Antibody variants against Protein yippee-like 5

The binder, an antibody Fv, covers a patch of Protein yippee-like 5 from Macaca fascicularis made mostly of strands and loops. A stretch rich in threonine and glycine runs through the patch, with several arginines and a few hydrophobic side chains nearby. None of these binders has been made or assayed; their structures and binding effects are all predictions.

Target sequence: MGRIFLDHIGGTRLFSCANCDAILTNRSELISTRFTGATGRAFLFNKVVNLQYSEVQDRVMLTGRHMVRDVSCKNCNSKLGWIYEFATEDSQRYKEGRVILERALVRESEGFEEHVPSDNS

Starting design: VH: EVQLVQSGAEVKKPGASVKVSCKASGYTFTLHAMHWVRQAPGQGLEWIGGINPKFDYKFYRRKFQGRVTMTADTSTSTVYMELSSLRSEDTAVYYCARLLEGGIFALDYWGQGTLVTVSS VL: DVQVTQSPSSLSASVGDRVTITCRSSQSDDFLLDWIDLSWYLHKPGKAPQLLIYEASKRASGVPDRFSGSGSGTDFTLTISSLQPEDFATYYCQQEFANEYTFGQGTKVEIK

HC and LC mark the binder's heavy and light chains, and residues with neither label belong to the target. Numbering is sequential along each chain. The starting design serves as the current lead until another outperforms it.

Design 1 combines HC Gly103 to Leu with LC Trp35 to Asp. The glycine's backbone hydrogen-bonds to Thr36, and the tryptophan rests against Thr33 and Arg41. The pair underperforms the current lead in silico by a wide margin. No reliable pose emerges, and this comparison alone cannot separate the two edits.

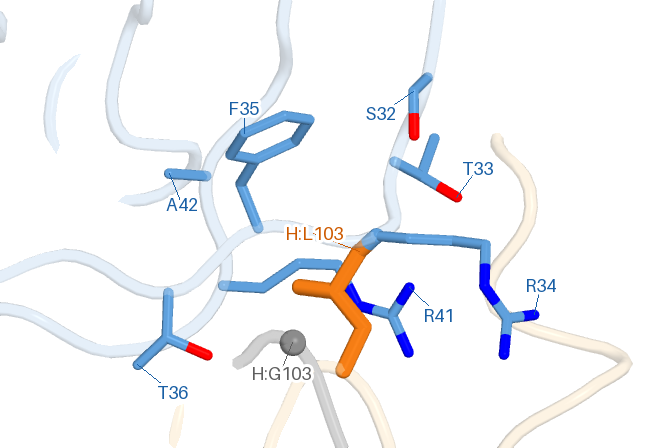
HC Gly103 to Leu near Arg34, Phe35 and Thr36, with the old side chain in gray, the new one in orange and target residues in blue. Dashes in these pictures mark polar contacts in a single prediction; the text follows the consensus of the predictions, so the two can differ.

Design 2 changes LC Asp34 to Glu, at a position with no persistent target contact. In silico, it underperforms badly. The binder's placement becomes uncertain, which the contacts do not explain. Since the charge is unchanged, the extra length may disturb the shape of CDR-L1.

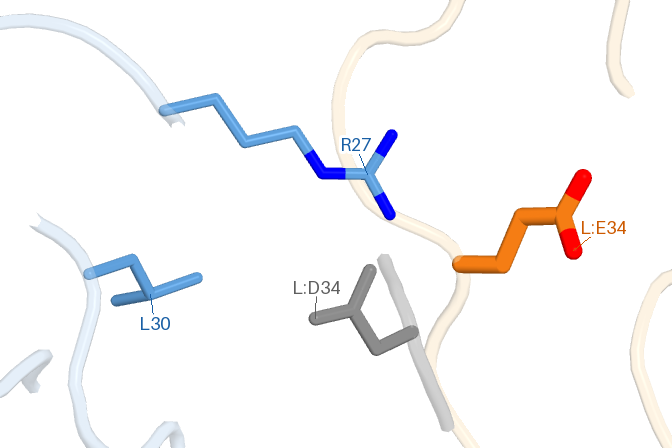
LC Asp34 to Glu, with target Arg27 and Leu30.

Design 3 pairs LC Phe31 to Arg with LC Asn99 to Gln. The phenylalanine lies against Arg13 and Glu108, while the asparagine hydrogen-bonds to the Thr39 backbone. This design greatly underperforms the current lead in silico and has no dependable pose. An added positive charge may suit this arginine-rich surface poorly, or the longer amide may miss its backbone partner.

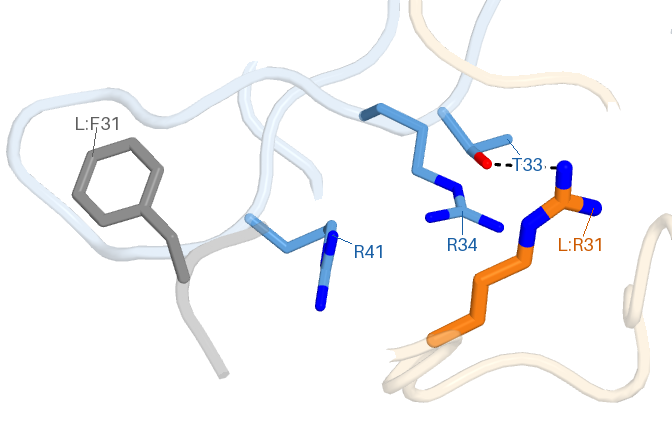
LC Phe31 to Arg, with Thr33, Arg34 and Arg41, the old binder overlaid on the new pose.

Design 4 carries HC Phe105 to Val and LC Trp35 to Leu. The phenylalanine touches Thr36, Gly40 and Arg41, and the tryptophan touches Thr33 and Arg41. The result is about level in silico, so the current lead stays. In a shifted pose, the valine only grazes Arg41 and Arg103, while the leucine meets Thr33, Arg41 and Phe43 and hydrogen-bonds through its backbone to Arg103. New packing of HC Leu31 against Met61 and Leu62 may help offset the lost salt bridge between LC Glu96 and Arg41.

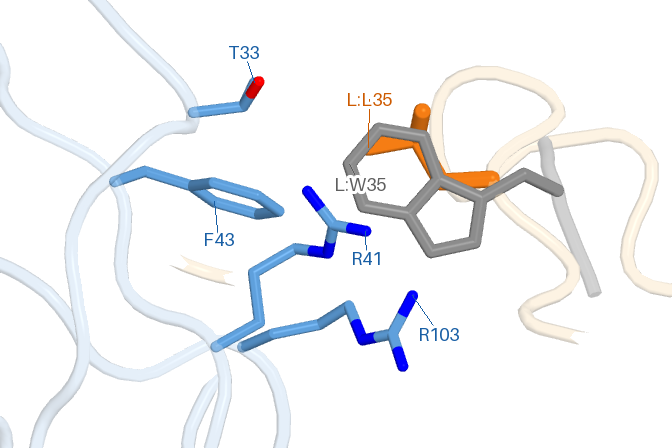
LC Trp35 to Leu, with Thr33, Arg41, Phe43 and Arg103, the old binder overlaid on the new pose.

Design 5 replaces the same two rings beside Arg41, using HC Phe105 to Leu and LC Trp35 to Leu. It underperforms severely in silico, with no trustworthy pose. Only HC position 105 differs from design 4, so leucine may fit neither the original arrangement nor the shifted one that valine allows.

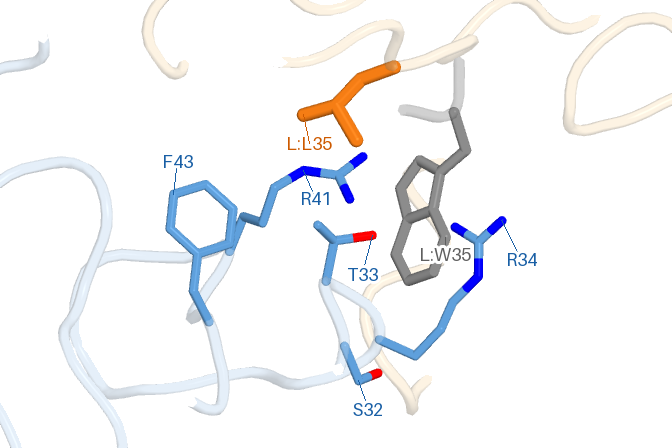
LC Trp35 to Leu, with Thr33, Arg34, Arg41 and Phe43.

Design 6 makes the edits HC Asn52 to Gln and HC Phe105 to His. The asparagine hydrogen-bonds to the Ala38 backbone, and the phenylalanine covers Thr36, Gly40 and Arg41. The current lead far outperforms this design in silico. The pose is unresolved; a longer amide or a more polar ring could each spoil the fit against this stretch.

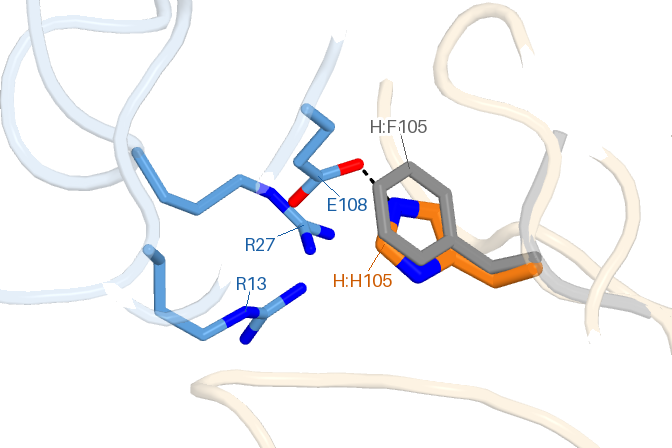
HC Phe105 to His, with Arg13, Arg27 and Glu108, the old binder overlaid on the new pose.

Design 7 joins LC Phe31 to Tyr with LC Asp37 to Arg. The ring contacts Arg13 and Glu108, and the aspartate forms a salt bridge with Arg41. The combination underperforms heavily in silico and cannot be placed reliably. The charge reversal is the likelier cause, since it would turn attraction to Arg41 into repulsion.

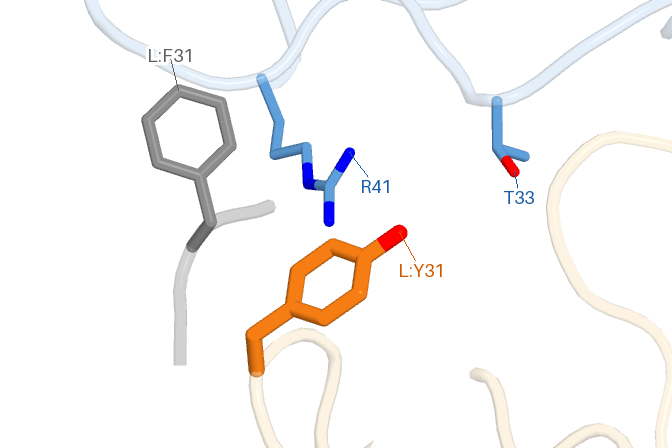
LC Phe31 to Tyr, with Thr33 and Arg41, the old binder overlaid on the new pose.

Design 8 takes LC Trp35 to Asp alone, removing the ring that lies on Thr33 and Arg41. It outperforms the start in silico and becomes the current lead. The aspartate holds no lasting contact, but the pose shifts: LC Asp34 pairs with Arg103, LC Glu55 settles against Arg34, and LC Asn99 hydrogen-bonds to the Arg41 backbone. A smaller, acidic residue probably lets the binder sit more comfortably on this basic surface. The result also implicates HC Gly103 to Leu in design 1.

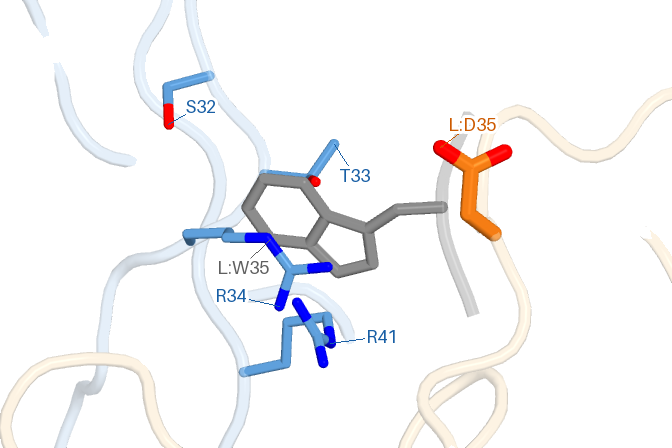
LC Trp35 to Asp, with Ser32, Thr33, Arg34 and Arg41.

Design 9 changes LC Asp35 to Glu, lengthening a residue that has no regular target partner. In silico it roughly ties the current lead, and the aspartate stays. The glutamate finds no lasting partner either, although HC Glu101 gains a hydrogen bond to the Leu62 backbone. Either acid seems acceptable here.

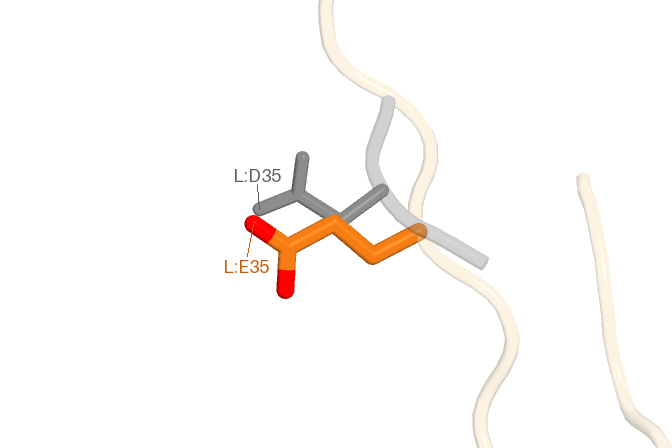
LC Asp35 to Glu, with no target residue near enough to draw.

Design 10 combines HC Glu101 to His with LC Leu33 to Arg. The glutamate leans on Leu62; the leucine contacts Phe15, Arg27 and Leu30, and its backbone hydrogen-bonds to Glu108. Performance in silico is essentially unchanged, and neither edit is kept. The histidine still meets Leu62, while the arginine has no stable contact. New salt bridges from LC Asp29 to Arg103 and LC Asp30 to Arg13 may balance the lost packing and the lost pairing of LC Asp34 with Arg103.

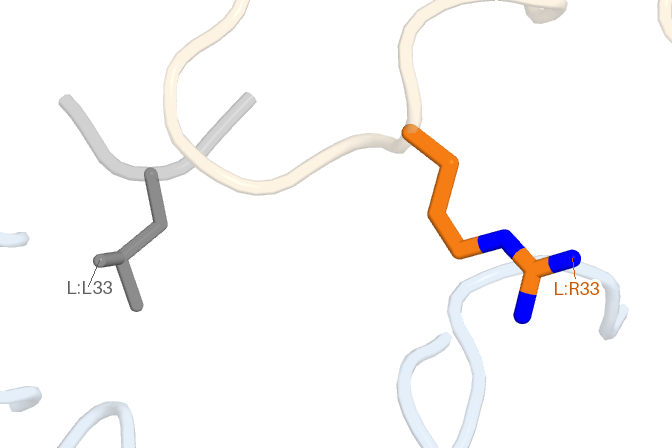
LC Leu33 to Arg, the old binder overlaid on the new pose, with no target residue near enough to draw.

Design 11 changes HC Tyr57 to Arg, replacing a ring that rests on Thr39. It underperforms sharply in silico, and its pose is uncertain. A flexible, charged side chain probably cannot supply the flat surface that the ring offers this threonine.

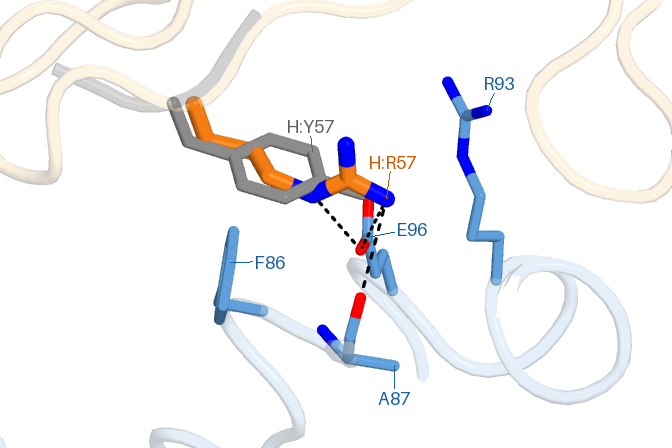
HC Tyr57 to Arg, with target Phe86, Ala87, Arg93 and Glu96, the old binder overlaid on the new pose.

Design 12 uses HC Glu101 to Gly and LC Leu33 to Ala. The glutamate touches Leu62, and the leucine touches Phe15, Arg27 and Leu30. The pair outperforms the current lead in silico, and both edits carry forward alongside LC Asp35. The glycine merely brushes Thr36 and Leu62, and the alanine keeps no regular contact. However, HC His32 now reaches Leu62, LC Phe31 reaches Phe15, and LC Asp30 pairs with Arg13, while salt bridges from LC Asp34 to Arg103 and LC Asp37 to Arg34 disappear. Less bulk may let neighbors move in, though neither edit can be credited alone.

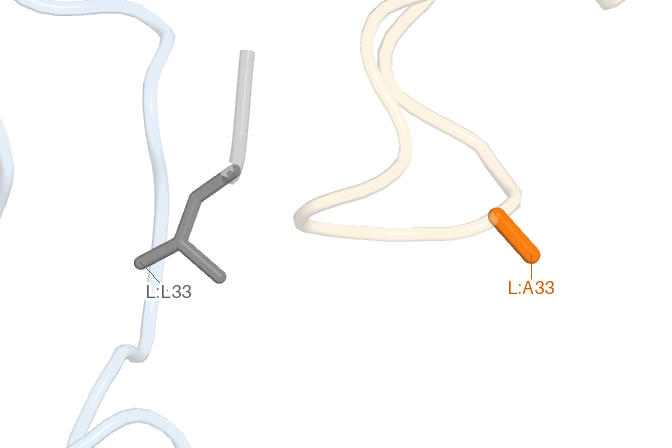
LC Leu33 to Ala, the old binder overlaid on the new pose, with no target residue near enough to draw.

Design 13 takes HC Gly101 to Val, where the glycine skims Thr36 and Leu62. In silico, it underperforms the current lead by a large margin. The valine presses on Leu62, but HC Leu31 and HC His32 both lose their hold on that residue. In this arrangement, a branched side chain appears to crowd out more useful contacts.

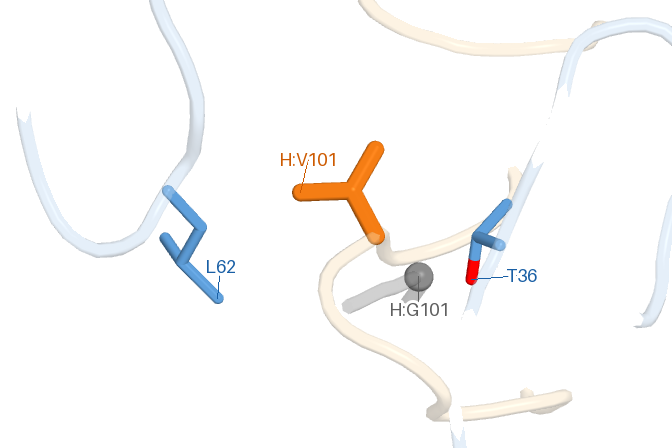
HC Gly101 to Val, with Thr36 and Leu62.

Design 14 pairs HC Gly103 to Leu with LC Ala98 to Ser. The glycine's backbone hydrogen-bonds to Thr36, and the alanine only just reaches Arg103. The design underperforms badly in silico, with no reliable pose. As in design 1, the leucine is the main suspect, since it may keep CDR-H3 from lying close against Thr36.

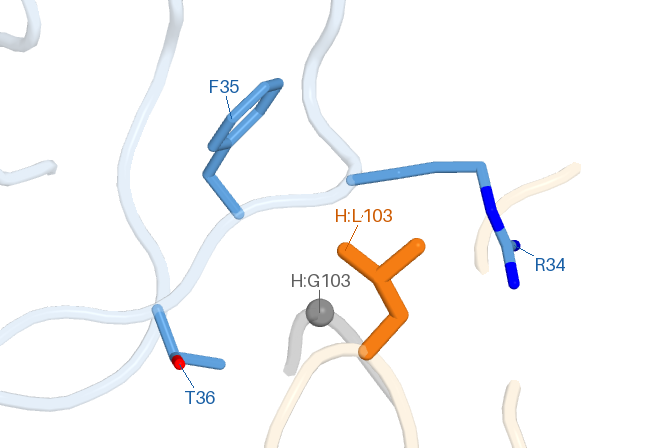
HC Gly103 to Leu, with Arg34, Phe35 and Thr36.

Design 15 carries HC Ala33 to Phe and HC Leu100 to Ser. The alanine has no consistent target contact, and the leucine grazes Leu62. This design outperforms the current lead in silico and replaces it. The new ring lies across Thr36, Thr39 and Gly40, the serine still only grazes Leu62, and LC Phe31 gains packing against Arg27. The ring plausibly fills space over those small residues, but its effect is not separated from the serine's.

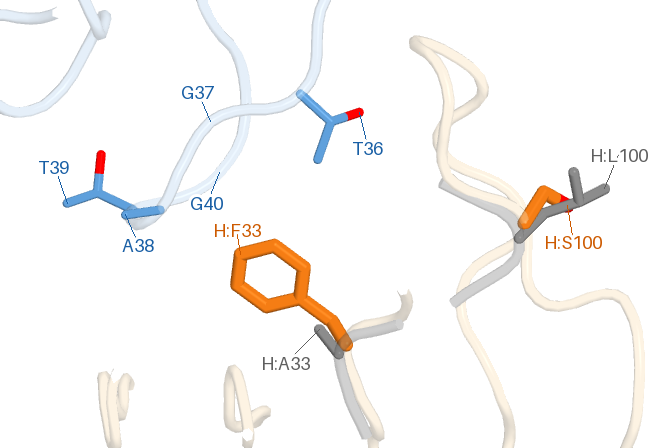
HC Ala33 to Phe and HC Leu100 to Ser, with the target stretch from Thr36 to Gly40.

Design 16 changes LC Phe31 to Tyr. The phenylalanine sits among Phe15, Arg27, Leu30, Thr33, Phe43, Arg103 and Glu108. The two designs are about even in silico, and the phenylalanine stays. The tyrosine keeps most of the packing and hydrogen-bonds to Arg103 and Glu108, but LC Asp29 loses its salt bridge with Arg103, and LC Lys58 nears the like-charged Arg34. These changes may cancel. Tolerance of tyrosine here also points to the charge reversal in design 7.

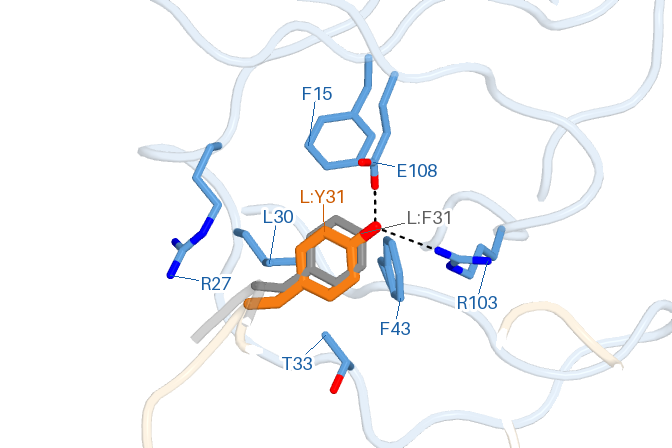
LC Phe31 to Tyr, with Phe15, Arg27, Leu30, Phe43, Arg103 and Glu108.

Design 17 combines HC Phe105 to Arg with LC Asp35 to Gln. The ring covers Phe35, Thr36, Gly40 and Arg41, and the aspartate now touches and hydrogen-bonds to Thr33. The pair underperforms the current lead in silico. The arginine hydrogen-bonds to Thr36 and the Phe35 backbone, and the glutamine to Ser32 and Thr33. Yet HC Phe33 leaves Thr39, LC Phe31 leaves Phe15, and the hydrogen bond to Thr36 passes from HC Gly103 to HC Gly102. The extra polar contacts apparently do not repay the lost aromatic packing.

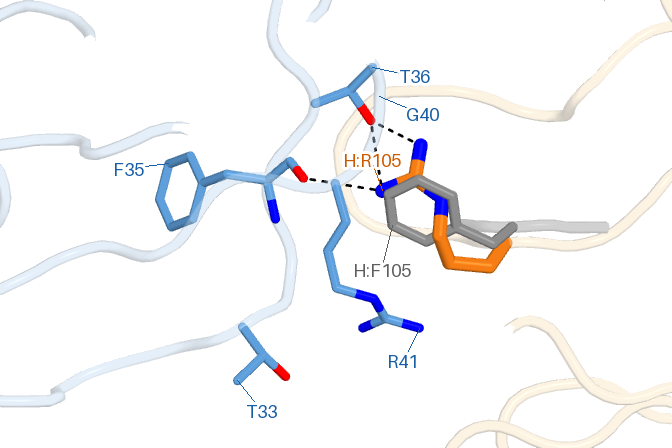
HC Phe105 to Arg, with Phe35, Thr36, Gly40 and Arg41.

Design 18 makes the edits HC Leu31 to Gly and HC Gly103 to Leu. The original leucine rests on Leu62, and the original glycine's backbone hydrogen-bonds to Thr36. In silico, the current lead outperforms this design by far. HC Gly31 scarcely reaches Leu62, which HC His32 also loses, and HC Leu103 lies against Arg34 and Phe35 while HC Gly102 takes over the bond to Thr36. Both edits may contribute, but every design with HC Leu103 fares far worse, suggesting that the loop has little room for it.

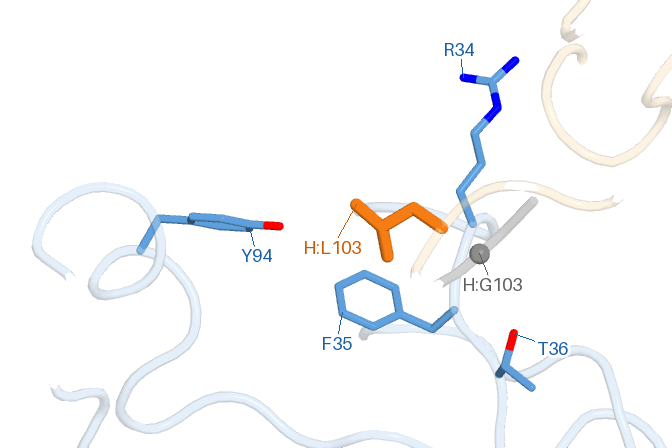
HC Gly103 to Leu, with target Arg34, Phe35, Thr36 and Tyr94.

Design 15 is the best overall and far outperforms the start in silico. It carries HC Ala33 to Phe, HC Leu100 to Ser, HC Glu101 to Gly, LC Leu33 to Ala and LC Trp35 to Asp, and its interface is predicted with confidence.

Final design: VH: EVQLVQSGAEVKKPGASVKVSCKASGYTFTLHFMHWVRQAPGQGLEWIGGINPKFDYKFYRRKFQGRVTMTADTSTSTVYMELSSLRSEDTAVYYCARLSGGGIFALDYWGQGTLVTVSS VL: DVQVTQSPSSLSASVGDRVTITCRSSQSDDFLADDIDLSWYLHKPGKAPQLLIYEASKRASGVPDRFSGSGSGTDFTLTISSLQPEDFATYYCQQEFANEYTFGQGTKVEIK

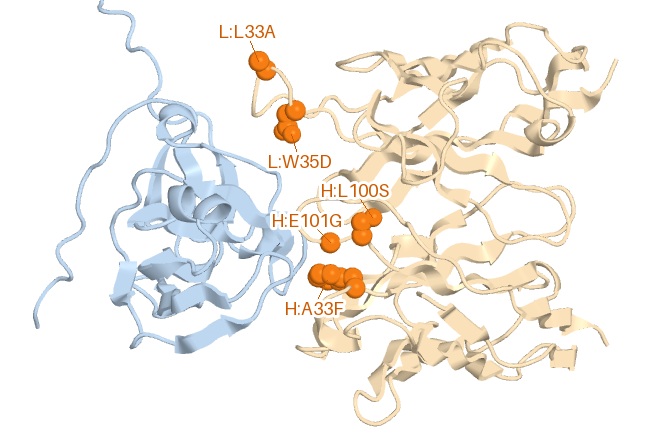
The final complex, with the target in pale blue, the binder in pale orange and side chains that differ from the start as orange spheres.

The predictions favor aromatic cover over the stretch from Phe35 to Arg41, supplied by HC Phe33, HC Phe55, HC Tyr57 and HC Phe105. Short amides at HC Asn52 and LC Asn99 reach its backbone, and HC Gly103 lies close enough to hydrogen-bond to Thr36. Phenylalanine or tyrosine at LC position 31 fills the site around Phe15, Leu30 and Phe43, while HC Leu31 and HC His32 cover Leu62. Acids meet the arginines: LC Asp37 and LC Glu96 at Arg41, LC Glu55 at Arg34, and LC Asp29 at Arg103.

The predictions also favor an acid over tryptophan at LC position 35, and small residues at HC position 101 and LC position 33 together. They disfavor leucine at HC position 103, valine at HC position 101, arginine at HC position 57 and glutamate at LC position 34. Paired edits further suggest avoiding a positive charge at LC position 37 and leucine or polar replacements for HC Phe105.